# Editing a minibinder against a MoaB/Mog domain-containing protein

The target is a bacterial MoaB/Mog domain-containing protein.

Target sequence: MEKNITSYVIVSSDRASQGTYEDKAGPAAQNWLCSNGYKNKGVVIIPDNPKILRDKLLEILETVDVVVVSGGTGLGPRDITPQTLRDLSDYEIPGFGERLRQESLKYSLNSYLSRCGGYVKNDKLILALPGNPKAVTEQLDILSELLPNAVCALRGECKHRNRTSS

Starting binder sequence: MKTPDELYAEVKAAYEAVKAAGGPYDELADAILRAVDFGREIFNESEDDLDRLRFFLRRQARRLREMLAELRAQ

Backbone model:
Amino acid sequence: MEKNITSYVIVSSDRASQGTYEDKAGPAAQNWLCSNGYKNKGVVIIPDNPKILRDKLLEILETVDVVVVSGGTGLGPRDITPQTLRDLSDYEIPGFGERLRQESLKYSLNSYLSRCGGYVKNDKLILALPGNPKAVTEQLDILSELLPNAVCALRGECKHRNRTSS
Amino acid sequence: MKTPDELYAEVKAAYEAVKAAGGPYDELADAILRAVDFGREIFNESEDDLDRLRFFLRRQARRLREMLAELRAQ
Repeated sequence: MEKNITSYVIVSSDRASQGTYEDKAGPAAQNWLCSNGYKNKGVVIIPDNPKILRDKLLEILETVDVVVVSGGTGLGPRDITPQTLRDLSDYEIPGFGERLRQESLKYSLNSYLSRCGGYVKNDKLILALPGNPKAVTEQLDILSELLPNAVCALRGECKHRNRTSS
Repeated sequence: MKTPDELYAEVKAAYEAVKAAGGPYDELADAILRAVDFGREIFNESEDDLDRLRFFLRRQARRLREMLAELRAQ
């Protein structure tokens, strides 16, 4: 059942990992997940480092269905999340990024510069979302109906969504 | 157009009704109220934030009302 979905939050931020900046994206993601029925197992803050992100993801993916990675999705030299996930993952779900960019156009044309999206590793879902806590909340809302459907599909459990003939 | 405070009052009213009805949603309703309180903390810097907060609060109130409707249908 999609209501028994486990999750974890990774915050990728040099400043937050060094303690020079109070992270609010982690709490925003955790609060969203809990308020949407996910059993969130934790939040961890790591520096903007591809090897650290990869190693942490491989560890965490053994224990949860969904990982939210907040941060590192812009165009700067320290924005390493999308290429790290592309290299790690079995495949990308292009529709997640497409929906996020399309729905975010109502806020800014700069949504086309976003490298946010969804990825799959070992039948587990990984989301790359921005580091801004307002944006994290809104982008999770945009994906809210897709997330349980994706988990259900990855588990091979989507049969209950087939209605009988009317 | 309702203010954020009016919408928060609607969230609280729906939350209280879900808790009073009893059933399996207490933990989820508590999580929704925590998310609402945190949202009020982060969406508070500009007029644009107020519009985004209103949208967020309306969604949470709707979700709580849906829970209540399910409890009453049982």

Every structure and outcome below comes from computational prediction, and none is a laboratory measurement.

## Candidate 1: F38Y+E41K

F38Y+E41K is predicted to bind worse than the starting sequence, which remains the working design. Both positions lie on binder helix 2. Tyr38 keeps the phenylalanine's packing against target Pro27 and Ala28 and adds a hydrogen bond to the backbone of target Lys24. Binder Glu41, however, forms a salt bridge with Lys24, and Lys41 finds no lasting partner. Placing like charges together may outweigh the new hydrogen bond, though the edits are not tested separately.

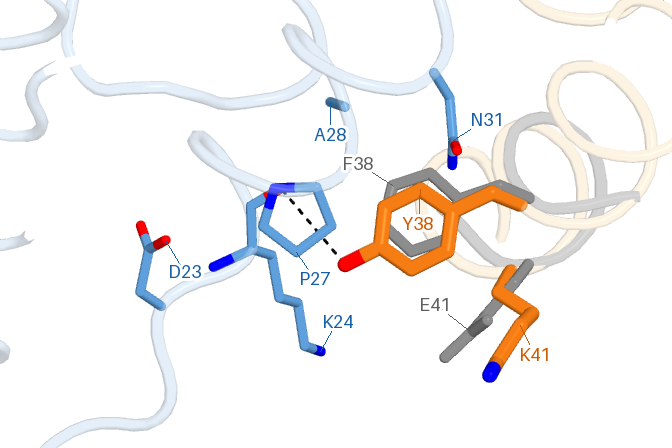
F38Y+E41K near target Lys24, Pro27 and Ala28, with old side chains in gray, new ones in orange and target residues in blue. These views use one predicted model apiece and draw its polar contacts as dashes; a bond that most other predictions lack is treated as absent in the text.

## Candidate 2: E41Y+R63P

With E41Y+R63P, predicted affinity decreases sharply, and neither edit is kept. The binder cannot be placed reliably, so only the old contacts guide us. Tyrosine lacks the charge that pairs Glu41 with target Lys24. On binder helix 3, Arg63 hydrogen-bonds to the backbone of target Ser35 and rests against Asn36. Proline cannot donate that bond and may also distort the helix.

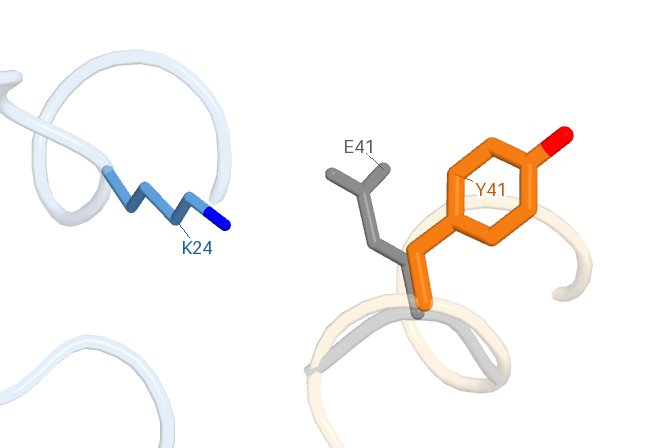
E41Y beside target Lys24, with the variant superimposed on the earlier design's pose.

## Candidate 3: A31E

A31E scores far below the working design and is discarded. Binder Ala31, on helix 2, sits against target Cys34 and Ser35, whereas the glutamate variant has no dependable binding mode. A plausible reading is that this close contact leaves a carboxylate short of water without offering a positive partner.

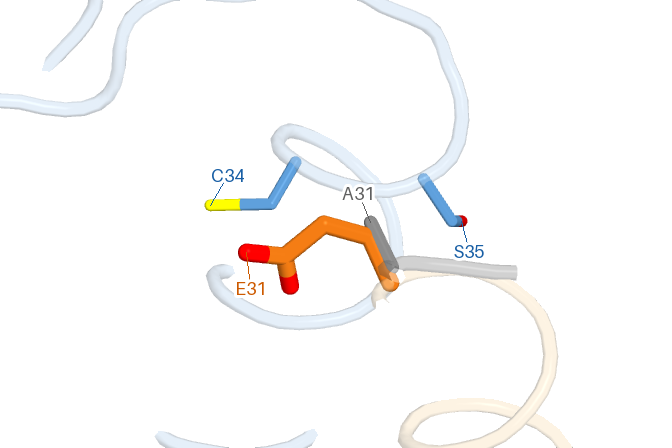
A31E next to target Cys34 and Ser35.

## Candidate 4: A31F+R52Y

A31F+R52Y brings a predicted gain and becomes the working design. Phe31 covers target Cys34 and Ser35, as alanine does. On binder helix 3, Tyr52 trades the arginine's salt bridge with target Glu138 for packing against Thr137 and Glu138 and a hydrogen bond to Asp141. A ring with a hydroxyl tip can supply both.

Nearby, binder Phe43 gains contact with Thr137 while Phe56 loses it, and binder Arg59 stops packing against Asp141. The tyrosine's contacts are suggestive, but either edit could contribute to the gain.

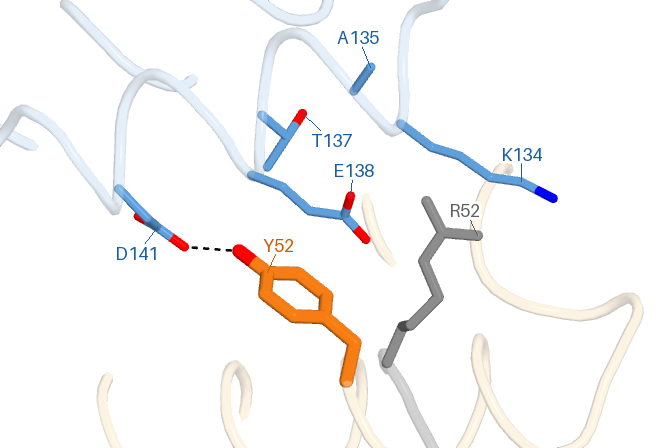
R52Y among target Thr137, Glu138 and Asp141.

## Candidate 5: F31L

F31L produces a large predicted loss, so Phe31 stays. The binder's ring lies against target Cys34 and Ser35, but with leucine the complex becomes uncertain. Size alone is no explanation, since both the smaller alanine and the larger phenylalanine fit here. Leucine's branched shape may suit this surface less well.

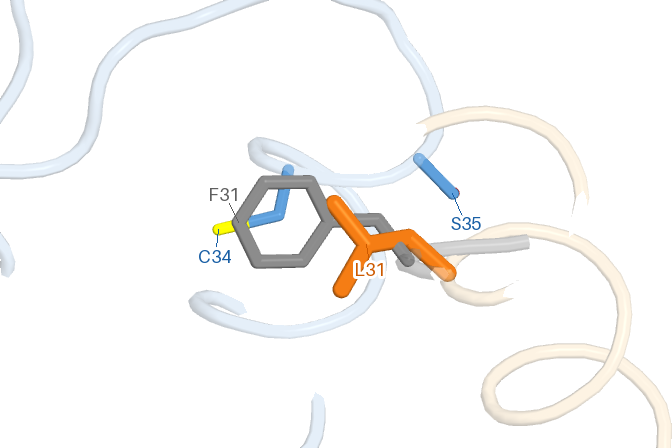
F31L beside target Cys34 and Ser35.

## Candidate 6: R34N+R59K

R34N+R59K scores below the working design and is set aside. Binder Arg34, on helix 2, only grazes target Asn31, and the shorter asparagine makes no persistent contact. On helix 3, Lys59 preserves the arginine's salt bridge with target Asp141. These small differences do not clearly explain the loss.

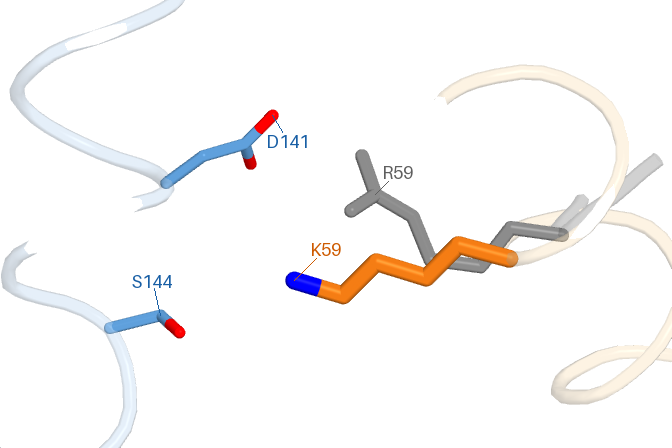
R59K near target Asp141 and Ser144.

## Candidate 7: F31A+I42V

Predicted affinity decreases with F31A+I42V, and the working design is unchanged. Binder Ala31 still meets target Cys34 and Ser35. Further along helix 2, Ile42 lies against target Pro133 and Lys134, while valine, a carbon shorter, reaches only Pro133. In the adjoining binder loop, Phe43 loses its packing on target Glu138 and Glu45 its salt bridge with Lys134. Isoleucine may help seat this loop, although the paired edit leaves the cause open.

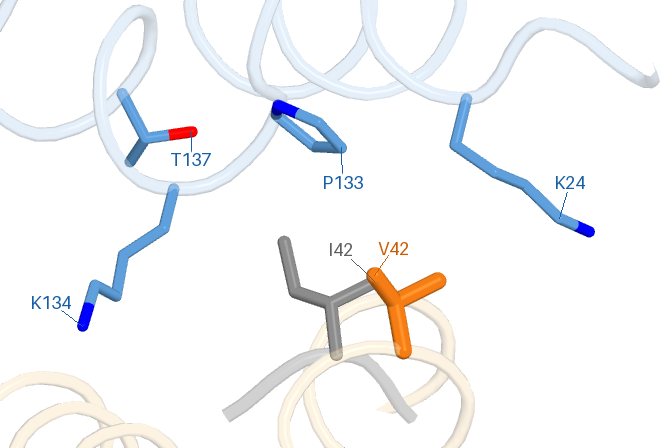
I42V near target Pro133 and Lys134.

## Candidate 8: F38Y+D49N

F38Y+D49N is predicted to bind far worse and is dropped. No trustworthy arrangement of the complex emerges. In the working design, binder Phe38 rests on target Pro27 and Ala28, and Asp49, on helix 3, packs against target Lys134 and forms a salt bridge with it. Asparagine keeps the shape but removes the charge, which could account for the loss. Tyr38 also appears in the first candidate, however, so its hydroxyl remains a suspect.

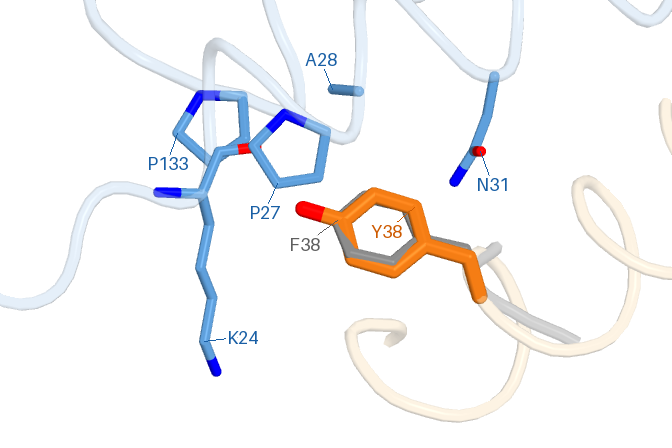
F38Y near target Lys24, Pro27 and Ala28, with the variant overlaid on the earlier design's pose.

## Candidate 9: L28I+R63V

L28I+R63V gives a large predicted loss and is not carried forward. Binder Leu28, on helix 2, packs against target Ser35, whose backbone accepts a hydrogen bond from binder Arg63. The variant's position on the target is unresolved. Valine's side chain cannot make that bond, and both new residues branch close to the backbone, which helices tend to disfavor.

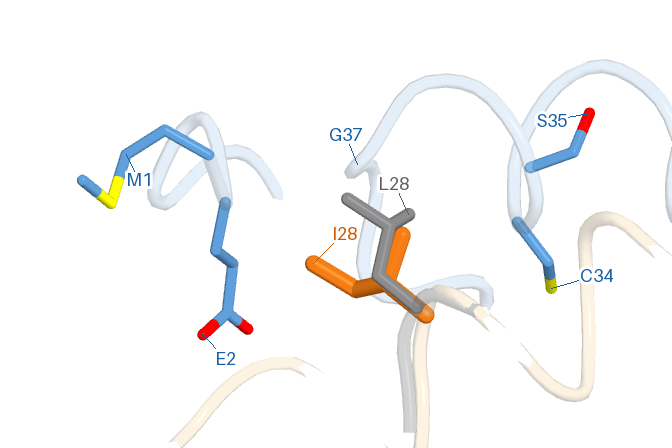
L28I near target Cys34, Ser35 and Gly37.

## Candidate 10: Y52H

Y52H scores far below the working design, which keeps its tyrosine. Binder Tyr52 lies across target Thr137 and Glu138 and hydrogen-bonds to Asp141, while histidine yields no convincing complex. This single edit shows that the predictions are sensitive to position 52. Histidine is also aromatic and can form hydrogen bonds, but it is probably too short to serve this patch as tyrosine does, or as the original long arginine does in its own way.

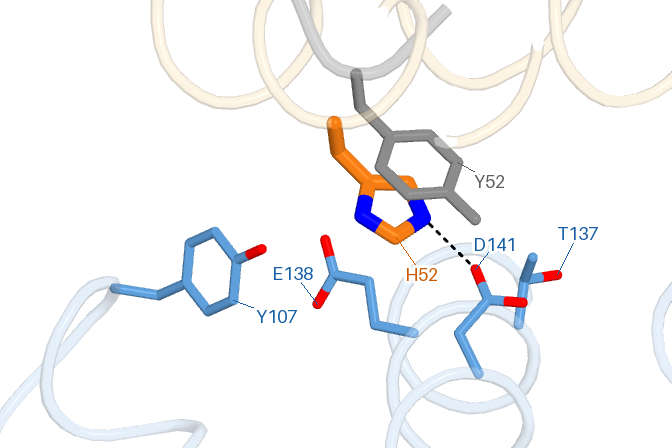
Y52H beside target Thr137, Glu138 and Asp141.

## Candidate 11: F31R+F38V

For F31R+F38V, predicted affinity falls steeply, and both edits are rejected. The binder shifts on the target. Arg31 leaves target Cys34 and Ser35 to hydrogen-bond with the backbone of target Tyr38, and binder Val38 meets target Asn31 instead of Pro27 and Ala28.

Binder Ala35 and Ile42 gain backbone hydrogen bonds with target Asn31 and Lys24, respectively, and binder Phe43 reaches target Ala28. Meanwhile binder Leu28 comes off target Ser35, and Ile42 off Pro133 and Lys134. The new contacts apparently do not make up for the displaced packing.

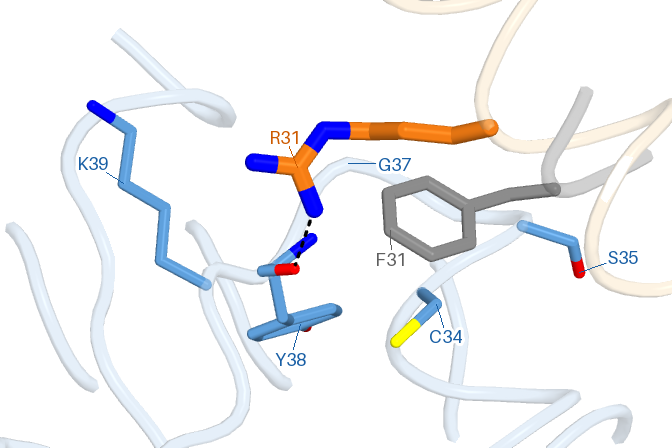
F31R near target Cys34, Ser35 and Tyr38.

## Candidate 12: P24E+F31A

P24E+F31A is predicted to bind better and becomes the working design, with Tyr52 retained. Binder position 24 is in a loop and has no regular contact with the target as either proline or glutamate. Ala31 packs against target Cys34 and Ser35, just as Phe31 does, so the contacts do not explain the gain. Since F31A also appears in a losing pair, we cannot conclude that alanine itself is better, only that a ring is not required here.

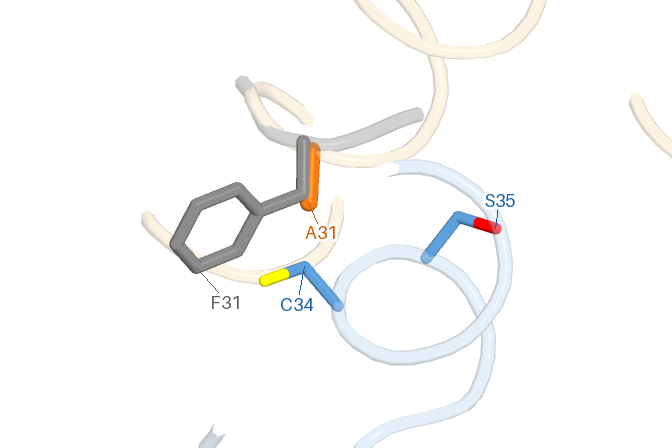
F31A against target Cys34 and Ser35.

## Candidate 13: I42N+R59K

A large predicted loss follows I42N+R59K, and the working design stands. Binder Lys59 again holds the salt bridge with target Asp141. Asn42, though, gives up the isoleucine's packing on target Pro133 and Lys134 and hydrogen-bonds to target Lys24. Binder Phe43 gains Pro133 but loses Glu138, and the salt bridges from binder Glu41 to Lys24 and Glu45 to Lys134 disappear.

The loop loses the same contacts as it does with Val42. This suggests that isoleucine's nonpolar bulk organizes its neighbors, though R59K may share the blame.

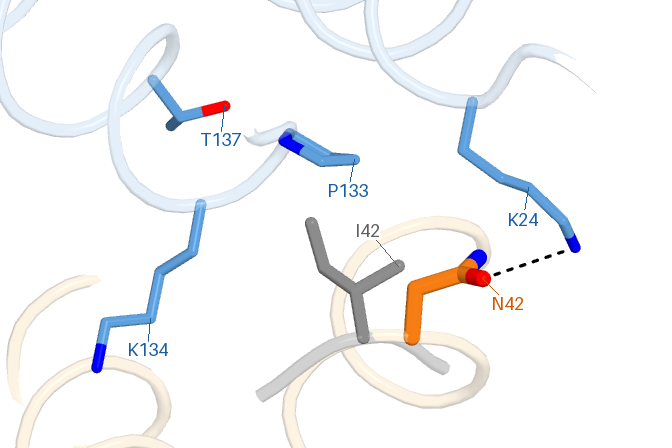
I42N among target Lys24, Pro133 and Lys134.

## Candidate 14: D49E+R63S

D49E+R63S is predicted to bind much worse and is discarded. Binder Glu49 retains both the packing and the salt bridge that aspartate makes with target Lys134. Ser63 no longer engages the target, so the arginine's hydrogen bond to the Ser35 backbone is gone. Serine's short reach is the more visible explanation and agrees with the other losses involving position 63, but each of those also includes a second edit.

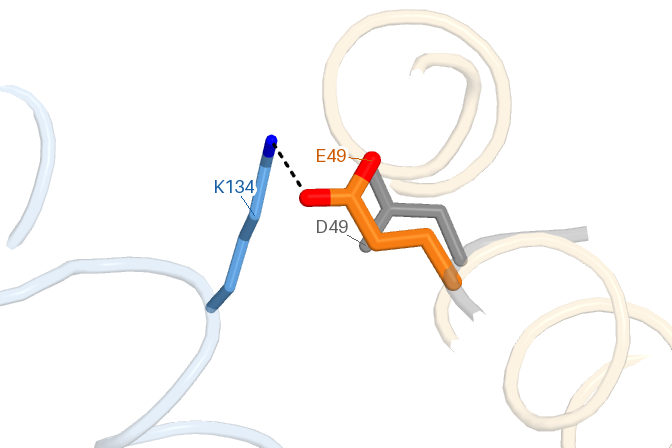
D49E beside target Lys134.

## Candidate 15: A35E+I42H

A35E+I42H scores far below the working design and goes no further. The prediction offers no reliable placement for this binder. Both edits put polar groups at packing positions on helix 2: Ala35 lies against target Asn31, and Ile42 against target Pro133 and Lys134. Glutamate may crowd the first site, and a flat histidine ring may fill the second poorly.

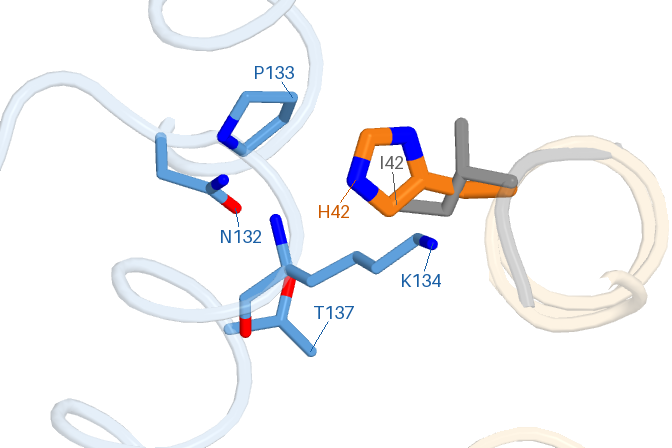
I42H near target Pro133 and Lys134, with the variant superimposed on the earlier design's pose.

## Candidate 16: A31L

A31L decreases predicted affinity, so the alanine stays. Binder Leu31 touches target Cys34 but no longer Ser35, and neighboring Ile32 loses Ser35 as well. Leucine has now scored below both alanine and phenylalanine as a single edit. Its forked side chain may hold helix 2 off the surface in a way that a methyl group or a flat ring does not.

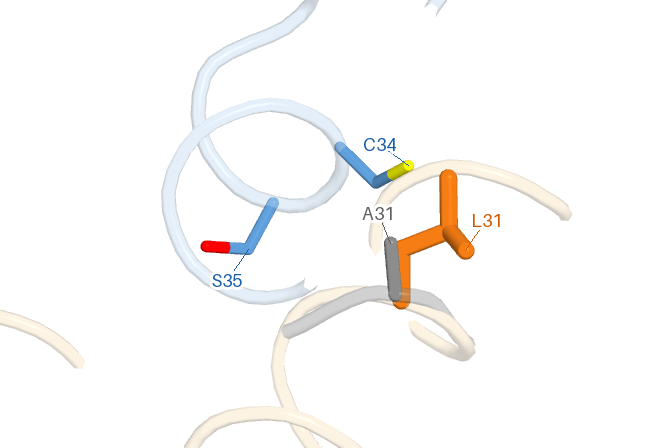
A31L next to target Cys34 and Ser35.

## Candidate 17: L33F

L33F leaves predicted affinity about the same, and the working design keeps Leu33. Although this position is on binder helix 2, neither side chain makes sustained contact with the target. A neutral result is consistent with exchanging nonpolar residues away from the interface.

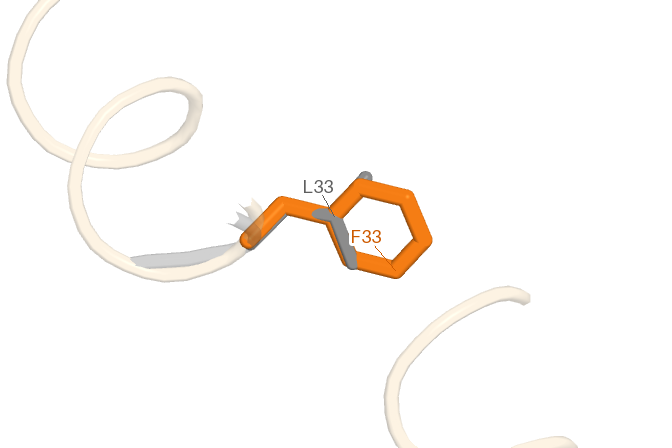
L33F, with no target residue close enough to be drawn.

## Candidate 18: F56M

F56M scores above the working design and replaces it. Binder Phe56, on helix 3, only brushes target Asp141, and Met56 has no consistent target contact. The gain belongs to this edit, but no new contact accounts for it. A flexible methionine might let nearby side chains settle more comfortably, though that is conjecture.

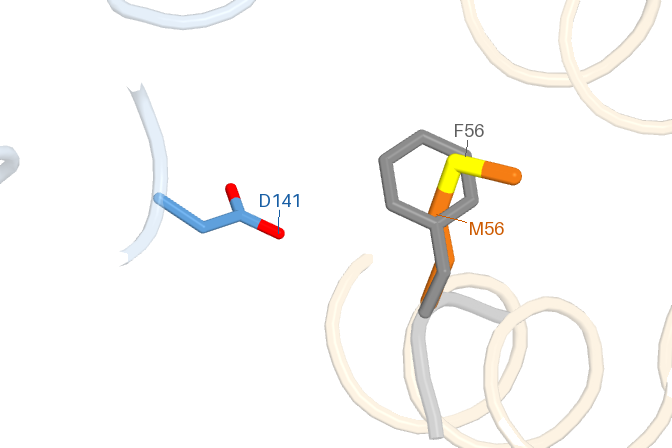
F56M near target Asp141.

## Candidate 19: F38T

F38T causes a large predicted loss and is not kept. Binder Phe38 spreads over target Lys24, Pro27 and Ala28. Threonine has no stable contact with the target, and the binder adopts a different pose altogether. Together with the shift seen in the Val38 pair, this suggests that a broad ring here helps fix the binder's position and that small branched residues cannot replace it.

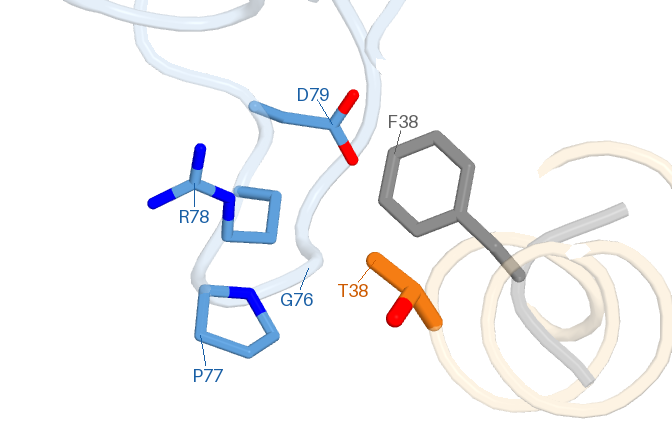
F38T with target Gly76, Pro77, Arg78 and Asp79, with the old binder overlaid on the new pose.

## The final design

The best design is candidate 18, which differs from the start by P24E+R52Y+F56M, with position 31 back at alanine. It is predicted to bind far better than the starting sequence, and its interface is modelled with confidence.

Final binder sequence: MKTPDELYAEVKAAYEAVKAAGGEYDELADAILRAVDFGREIFNESEDDLDYLRFMLRRQARRLREMLAELRAQ

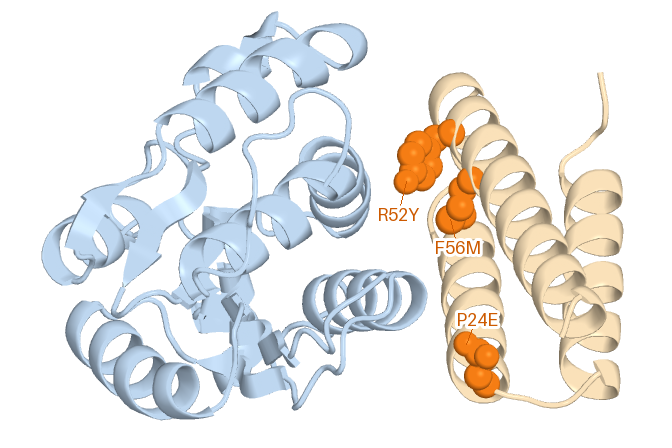
The whole final complex, with the target in pale blue, the binder in pale orange and side chains that differ from the start as orange spheres.

## What this target wants from a binder

The predictions favor close, mostly nonpolar packing along binder helix 2. Leu28, Ala31 and Ile32 meet target Cys34 and Ser35, and Ala35 meets target Asn31. Position 31 accepts alanine or phenylalanine but disfavors leucine and glutamate. Position 38 favors phenylalanine over target Lys24, Pro27 and Ala28, and threonine there is clearly disfavored. Position 42 appears to need isoleucine's nonpolar bulk against target Pro133 and Lys134, with binder Phe43 covering Lys134, Thr137 and Glu138.

On helix 3, the predictions favor tyrosine at position 52, long enough to lie across target Thr137 and Glu138 and hydrogen-bond to Asp141. Histidine is a poor substitute. Methionine is preferred to phenylalanine at position 56, although it forms no lasting contact.

The best-scoring design also matches the target's charges: binder Glu41 pairs with target Lys24, Glu45 and Asp49 with Lys134, and Arg59 with Asp141, while Arg63 reaches the backbone of target Ser35. The evidence here comes from paired edits and is less specific. Even so, the predictions favor keeping these charges and the long donor at position 63, and avoiding edits that gain a hydrogen bond at the cost of established packing around positions 38 and 42.